A nanobody against a LysR family protein from Carnobacterium

The starting design was a 115-residue nanobody with no reliably predicted way of sitting on its target, a bacterial regulatory helix-turn-helix protein of the LysR family from Carnobacterium.

Target sequence: METNDMKIFIEVAHSSSVSKTATKLGYVQSNISKRIEKIETELNCKLFLRTNKGMKLLPEGELFLTYCNEILAIMTRVNASFSMNSKILKIGATQNISHHYLSSALFSETISVYTKPIPDLISFLKQSVIDLLIINREIDDDSLKENFSFNEEICWVQSKESEFKIENHPIVINRDSECPYRKATLAYIKANQMESTRLIQVDTLDVLISMLEKENVSSILPKKILKNNDKLKKVNTTTELSPIKILGYTLVTTNQVINLDQILTIE

Starting nanobody sequence: QLQLVESGGGLVQAGGSMRLSCAASRNISNDIMGWHRQAPGKQRELVAKIDGRTTNYADSVKGRFTISRDNTKNTVYLQMNSLKVEDTAVYYCAALNKYTLEIYWGQGTQVTVSS

Predicted structure:
């Protein structure tokens, strides 16, 4: 059993799909299946149940997943112990958190930021590839502990020079289905029966900001963005927007003191 | 897409003063601007940064160095006072776009402080 087989197993467990794993890792599906089968033969037990919806992780598979993460974390710590770069704090965050809270940290020579989807970041934390995970949702996992949390106020934003009702002009959202501002926007639309309002999807924050500055469009963004952009304004609405909870996680075994003032620009 | 050109470096005696300038090829109002330095045989380190009107300094330069910017001229300055031999380094201007997270670097300017 090789450590690469463990990485493959972990990915199949997370995606519940041999096909998605093969695509993500650049393997042929039959190779993925053979490696899973080899692991199950070597352990003399079934780790997955094949269903019409894909691969379901069995209780023995859940146990093996825990051991795979622990083994890979040890290998990561071995490599770090023999590296000159072992003093770098490695932070994983989603795209929105990286843009709004970690931009100043990117100047630092002692901090490294990994921007990836949440499932990949959780795996990275469990494998000690990152030291700190900052995300916008709670994790129910006994191996992780909440290091900090805070509430992010969000608001509707338009060009400072504009005067129009949100429902009468297009709304701009990020194409990323995991973006919390997109999720808040879709919830607002449903709660206010605004399904006929045009949605414009963009890939990047800079395009979204440029459209807000220049066009008659609206978007939900962190309130803090208004401190640093005098071309934009908050739009008052009768429906309140719930704040987004931002949480930082570490492994429960971590004793490191984390100085948020050097890492995050919370305002 | 963004070019940064540093100027104002050179030779100065300890206790002296020097002002570095960084000219940007476009508007920098959406950028965090910084000065970094790299002494021979050492890692590059952040000396000062400015985000809007908020400034931060490395402990080794607090009270001696001042970062400022003029957005109408797309220029960032580093005023260096009470210079020490330890301040000898190549000084780099840097810009971080807050919305794209792209980092741009100048070519650097040599500052040499003689005793």
């Amino acid at each position: 059993m090789e450590t690469n087989d463990m990485k493959i197993f972990i990915e199949v467990a997370h995606s519940s799909s041999v096909s998605k794993t093969a695509t993500k890792l650049g393997y042929v599906q039959s190779n993925i299946s053979k490696r899973i089968e080899k692991i199950e033969t070597e352990l003399n037990c079934k780790l997955f149940l094949r269903t019409n919806k894909g691969m379901k992780l069995l209780p023995e598979g859940e146990l093996f997943l825990t051991y795979c993460n622990e083994i890979l974390a040890i290998m990561t710590r071995v490599n770090a112990s023999f590296s000159m770069n072992s003093k770098i704090l490695k932070i994983g965050a989603t795209q929105n958190i990286s843009h709004h809270y970690l931009s100043s940290a990117l100047f630092s020579e002692t901090i490294s930021v990994y921007t990836k989807p949440i499932p990949d970041l959780i795996s990275f934390l469990k494998q000690s590839v990152i030291d700190l995970l900052i995300i916008n949702r709670e994790i129910d996992d006994d191996s992780l502990k909440e290091n900090f949390s805070f509430n992010e106020e969000i608001c509707w934003v338009q060009s400072k020079e504009s005067e129009f009702k949100i429902e009468n002009h297009p709304i701009v959202i990020n194409r990323d289905s995991e973006c919390p501002y997109r999720k808040a926007t879709l919830a607002y639309i449903k709660a206010n029966q605004m399904e006929s309002t045009r949605l414009i999807q963009v890939d990047t924050l800079d395009v979204l900001i440029s459209m807000l500055e220049k066009e008659n469009v609206s978007s939900i963004l962190p309130k803090k963005i208004l401190k640093n952009n005098d071309k934009l304004k908050k739009v008052n609405t009768t429906t309140e927007l719930s704040p987004i909870k931002i949480l930082g996680y570490t492994l429960v075994t971590t004793n490191q003191v984390i100085n948020l003032d050097q890492i995050l620009t919370i305002e | 897409q963004l070019q940064l050109v540093e100027s104002g470096g050179g030779l100065v005696q300890a206790g002296g003063s020097m002002r570095l300038s960084c000219a940007a090829s476009r508007n920098i109002s959406n950028d965090i601007m910084g000065w970094h330095r790299q002494a021979p045989g050492k890692q590059r380190e952040l000396v000062a940064k400015i985000d809007g009107r908020t400034t931060n300094y490395a402990d080794s330069v607090k009270g001696r160095f001042t970062i400022s910017r003029d957005n109408t001229k797309n220029t960032v300055y580093l005023q260096m006072n009470s210079l020490k031999v330890e301040d000898t380094a190549v000084y780099y201007c840097a810009a971080l776009n807050k919305y794209t997270l792209e980092i741009y670097w100048g070519q650097g300017t040599q500052v040499t402080v003689s005793s």

The structures here were computed, and every statement about binding was inferred from them rather than measured. Residues are numbered sequentially along each chain, without an antibody numbering scheme. All substitutions were in the nanobody, and each round was built on and compared with the current lead, initially the starting design.

Round 1 tried L96Y in CDR3, and predicted affinity decreased. A branched aliphatic side chain became a larger ring with a hydroxyl, but neither version had a dependable placement from which to read a cause.

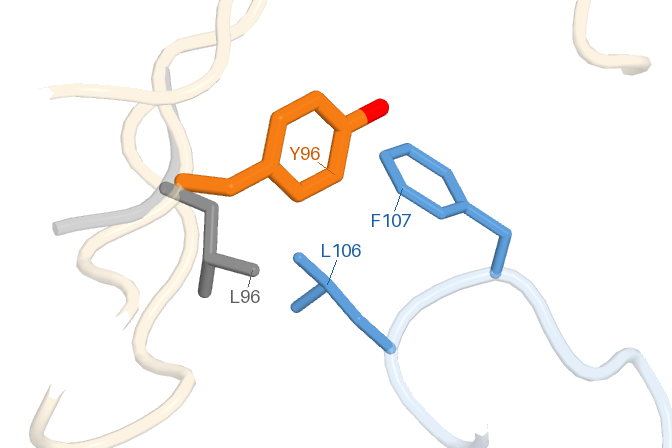
L96Y is shown near target L106 and F107, with the old side chain gray, the new one orange and target residues blue. Dashes in these pictures mark polar contacts in a single prediction; the text counts only contacts that most of the models share.

L101M, also in CDR3, was predicted to be harmful in round 2. Methionine kept the position hydrophobic while making it more flexible, and the pose remained uncertain.

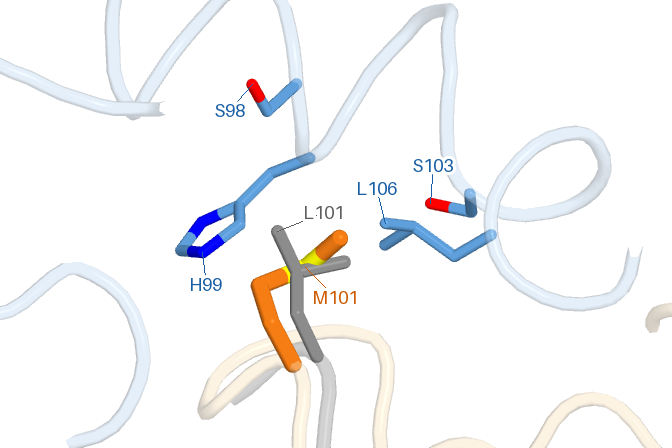
L101M is shown with target S98, H99, S103 and L106.

Round 3 combined K49D in CDR2 with L96Y and K98H in CDR3, and the variant was predicted to bind worse. It lost two lysines and gained an acid, but with no settled interface I could not single out a cause.

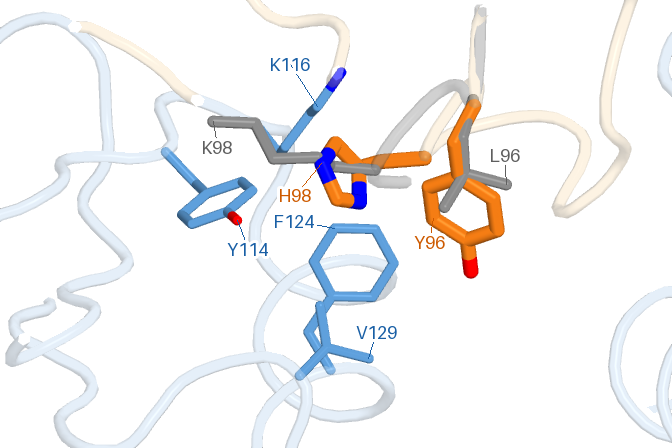
K98H and L96Y appear with target Y114, K116, F124 and V129.

In round 4, K49A and D51E in CDR2 with A95V in CDR3 lowered predicted affinity. Removing a positive charge, lengthening an acid and enlarging a small hydrophobic residue still left the nanobody without a clear site.

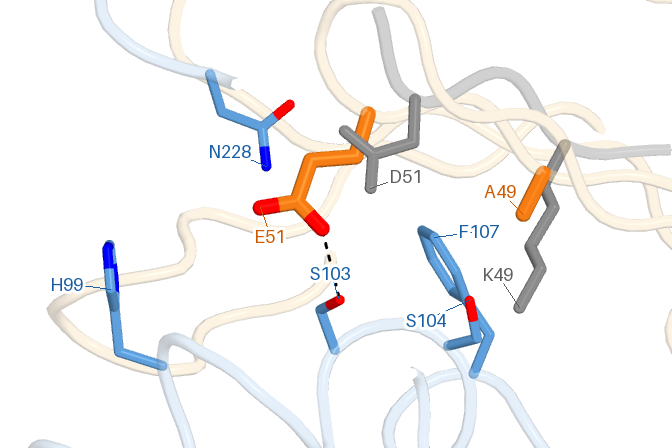
D51E and K49A appear with target H99, S103, S104, F107 and N228.

Round 5 changed all three loops with I32W, D51H, K98L and T100H, giving what was expected to be a weaker binder. The new rings added bulk and two charged residues were replaced, but no trustworthy contacts emerged.

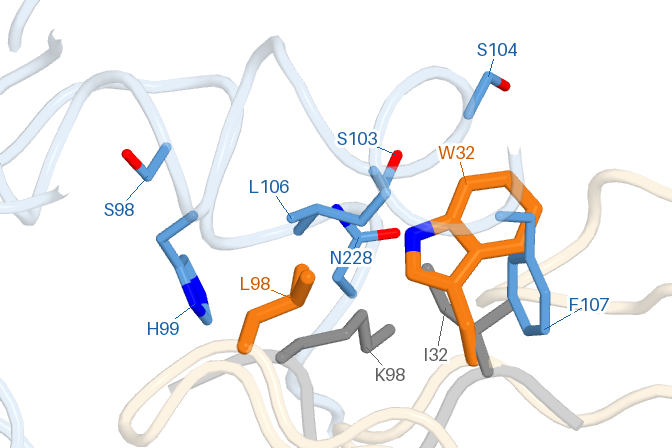
I32W and K98L are drawn among target residues including H99, S103 and F107.

With D51S alone in round 6, predicted affinity decreased. This exchanged a CDR2 carboxylate for a small hydroxyl, and the placement was too uncertain to explain the loss.

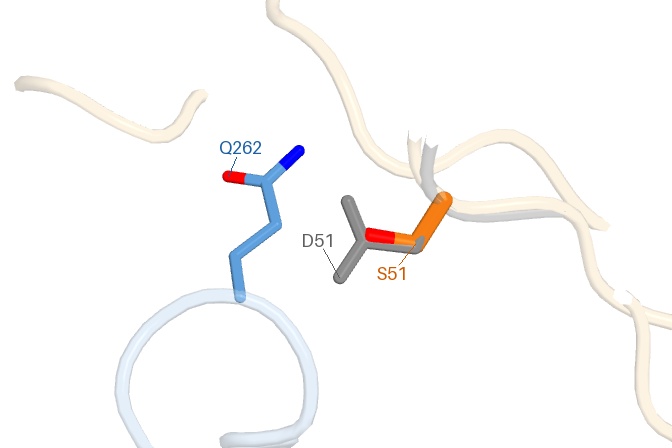
D51S is shown with target Q262.

Round 7 made L96T, which was predicted to be harmful. Threonine is smaller and more polar than leucine, and like tyrosine it produced no settled pose. The starting design remained the current lead.

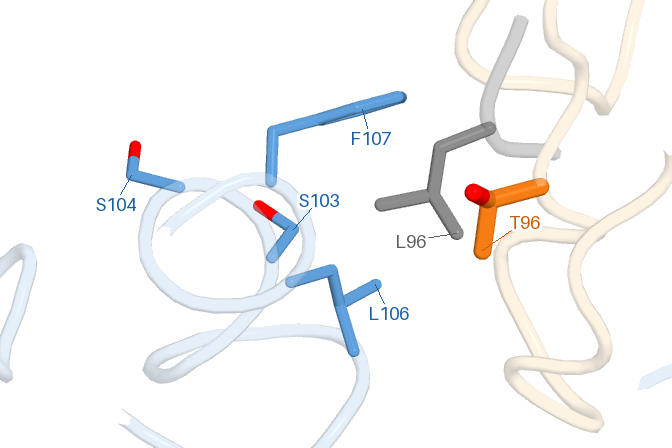
L96T appears with target S103, S104, L106 and F107.

Round 8 made Y99F in CDR3, and the nanobody was predicted to bind better. It now had a well-defined pose, with its F99 against target H99, L205, D206 and I209. Only a hydroxyl had been removed, so I infer that this partly hydrophobic site suited a plain ring better than a polar tip that would have to shed water. This variant became the current lead.

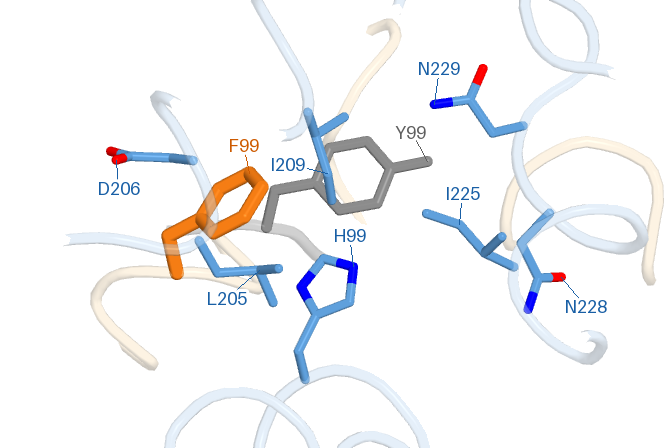
Y99F is drawn among target residues including H99, L205, D206 and I209.

Round 9 combined M33L, A94Y, A95I and F99N, and predicted affinity decreased sharply. In the current lead, nanobody A94 rested on target F107, which nanobody M33 and A95 only grazed. The variant had no reliable pose. Larger residues may have crowded target F107, or asparagine may have failed to replace the ring at nanobody position 99.

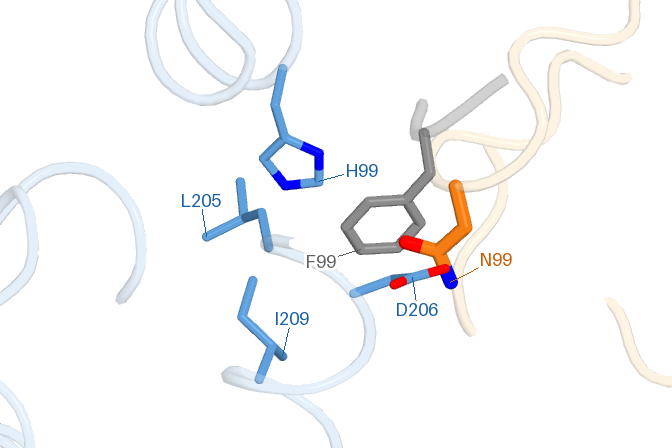
F99N is overlaid on the earlier pose beside target H99, L205, D206 and I209.

N30D, K98P, F99T and L101F together were predicted to be very harmful in round 10. Nanobody K98 had lain against target H99, and nanobody L101 against target S98, L106 and V113, but the pose was now uncertain. Proline could have distorted CDR3, threonine removed the ring at 99, and the new acid may have been repelled by target E213. These effects could not be separated.

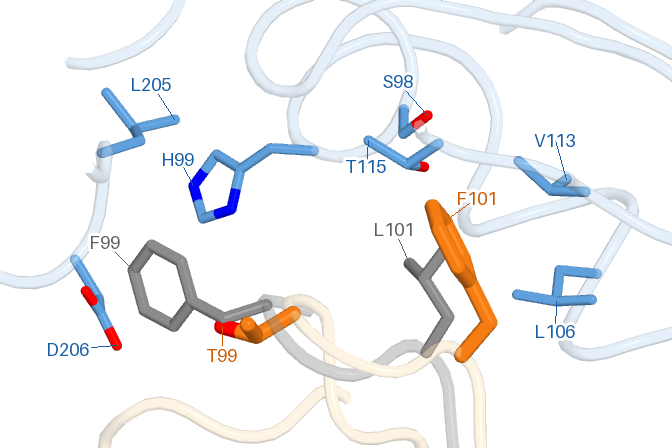
L101F and F99T are overlaid on the earlier pose near target residues including H99, L106, V113 and L205.

Round 11 tried N30K in CDR1, and predicted affinity was essentially unchanged. Where asparagine had just brushed target E213, lysine formed a salt bridge with it. Such pairs often gain little over their interactions with water, which may explain the result. The substitution was not carried forward from this round.

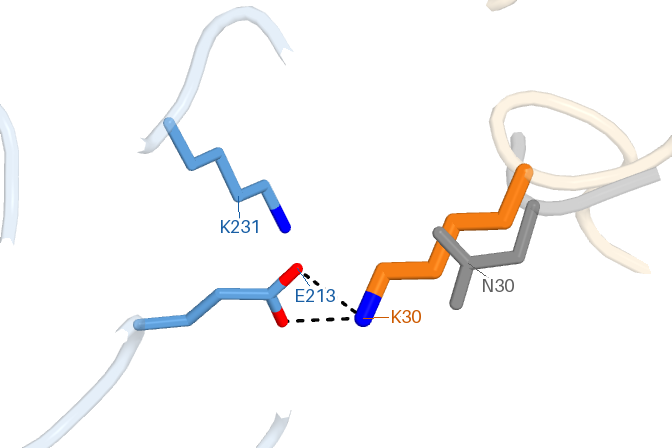
N30K is shown with target E213 and K231.

The round 12 variant, carrying D51N, L96N and K98R, was expected to be a much weaker binder. Nanobody D51 had contacted target N228, and nanobody L96 had nestled against target S103, L106 and F107. No dependable pose survived. A polar amide on that largely hydrophobic patch is a plausible cause, although the other two changes may have contributed.

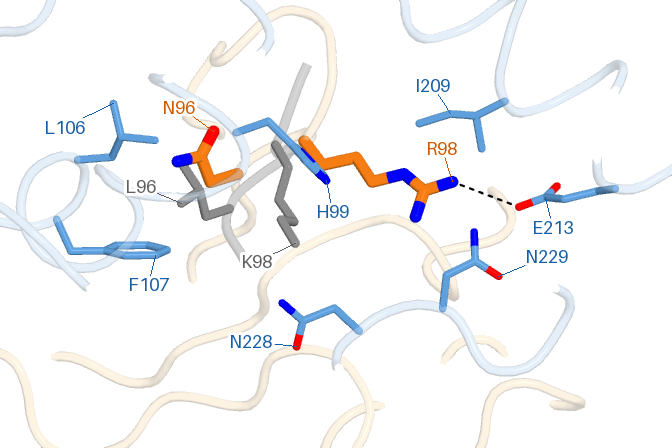
K98R and L96N appear among target residues including H99, L106 and F107.

Round 13 made F99R alone, and the nanobody was predicted to bind far worse. The ring's packing against target H99, L205, D206 and I209 gave way to an uncertain pose. Arginine might have paired with target D206, but a flexible, charged side chain was apparently no substitute for a nonpolar ring here.

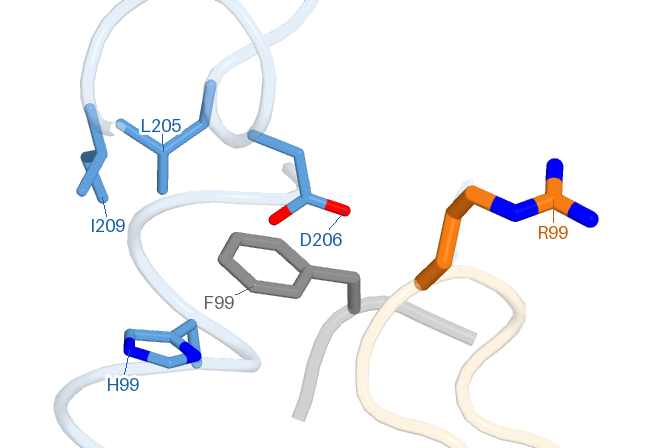
F99R is shown with target H99, L205, D206 and I209.

In round 14, T54S, L96V and F99Y brought a large decrease in predicted affinity. Nanobody T54 had hydrogen-bonded to target N228, and positions 96 and 99 had covered their hydrophobic patches, but the variant could not be placed reliably. Given round 8, the restored tyrosine hydroxyl was the likeliest cause, though it was not isolated here.

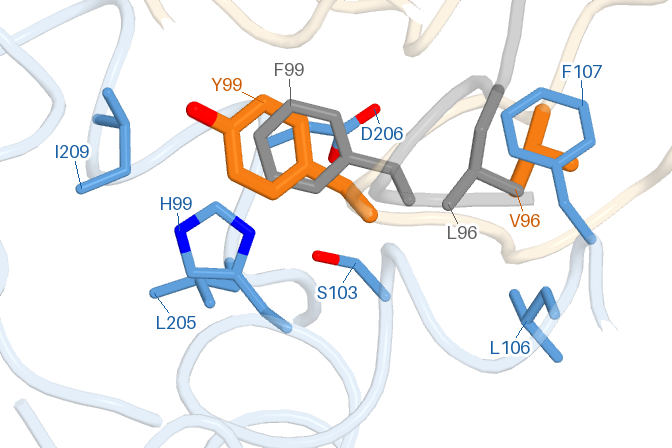
F99Y and L96V appear among target residues including H99, L106, F107 and I209.

Round 15 combined N30K, I32L and L96V, and predicted affinity increased greatly. Nanobody K30 again formed a salt bridge with target E213. Nanobody L32 kept isoleucine's contacts with target S103 and F107 and also reached S104, while nanobody V96 retained leucine's contacts with target S103, L106 and F107. Elsewhere, nanobody T54 gained a hydrogen bond to the backbone of target K227.

The reshaped aliphatic pair may have let the loops seat more closely, since N30K alone had done little, but the gain belongs to the set. It also made valine a less likely explanation for round 14. All three substitutions passed into the current lead.

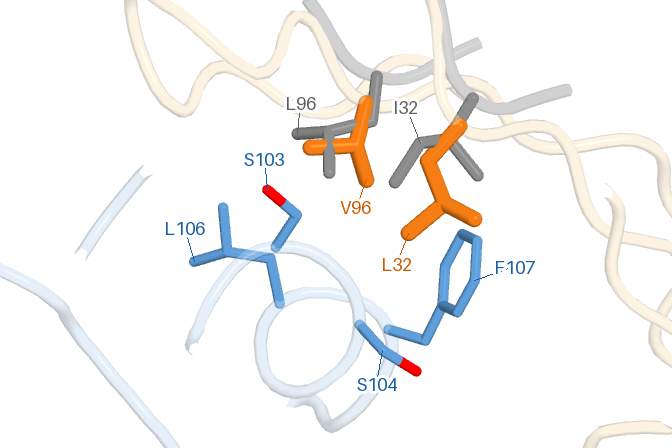
L96V and I32L are shown with target S103, S104, L106 and F107.

Round 16 introduced M33I, R53T, N56D and T100K, and the result was expected to be a stronger binder. Nanobody R53 gave up its packing and salt bridge with target D230, leaving a threonine that only skimmed target K227 and D230. Nanobody position 33 still grazed target F107, and nanobody positions 56 and 100 made no consistent contact before or after. Nanobody D51 gained a backbone hydrogen bond with target N228, while nanobody L101 lost touch with target V113. CDR2 may have settled more favorably, but the contacts do not clearly explain the gain. All four substitutions were kept.

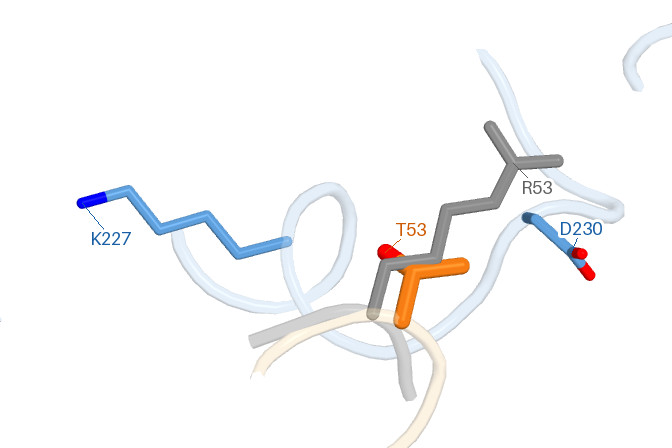
R53T is shown with target K227 and D230.

The round 16 design was the best overall, carrying N30K, I32L, M33I, R53T, N56D, L96V, Y99F and T100K. It had a confidently modelled interface and was predicted to bind far better than the start.

Final nanobody sequence: QLQLVESGGGLVQAGGSMRLSCAASRNISKDLIGWHRQAPGKQRELVAKIDGTTTDYADSVKGRFTISRDNTKNTVYLQMNSLKVEDTAVYYCAAVNKFKLEIYWGQGTQVTVSS

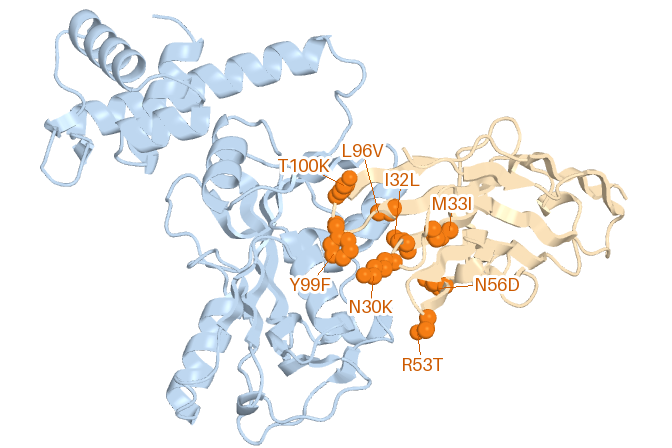
The final complex is shown with the target pale blue, the nanobody pale orange and side chains that differ from the start as orange spheres.

For this target, the predictions favor a binder that covers two hydrophobic patches. The first, formed by target H99, L205, D206 and I209, was best served by phenylalanine at nanobody position 99, the most clearly isolated preference in the run. The second centers on target L106 and F107. Nanobody L32, A94, V96 and I103 gathered around that phenylalanine, joined by K49 and framework H36 and L46, while nanobody L101 lay against target S98 and L106. The predictions favor small to medium aliphatic side chains at nanobody positions 32, 94, 96 and 101.

Polar contacts surrounded these patches. Nanobody K49, D51, T54 and K98 hydrogen-bonded to target S104, N228, K227 and H99 respectively, the last two bonds involving backbone atoms. Nanobody K30 and R44 paired with target E213 and E109. Salt bridges alone were a poor guide, however, since adding one left predicted affinity unchanged and another was lost in a round that raised it. The predictions argue against tyrosine or arginine at nanobody position 99 and, on evidence from designs without a settled pose, against tyrosine or threonine at 96, methionine at 101 and serine at 51. Small polar residues at 99, bulk at 94 and proline at 98 are also suspect, though they were tried only alongside other substitutions.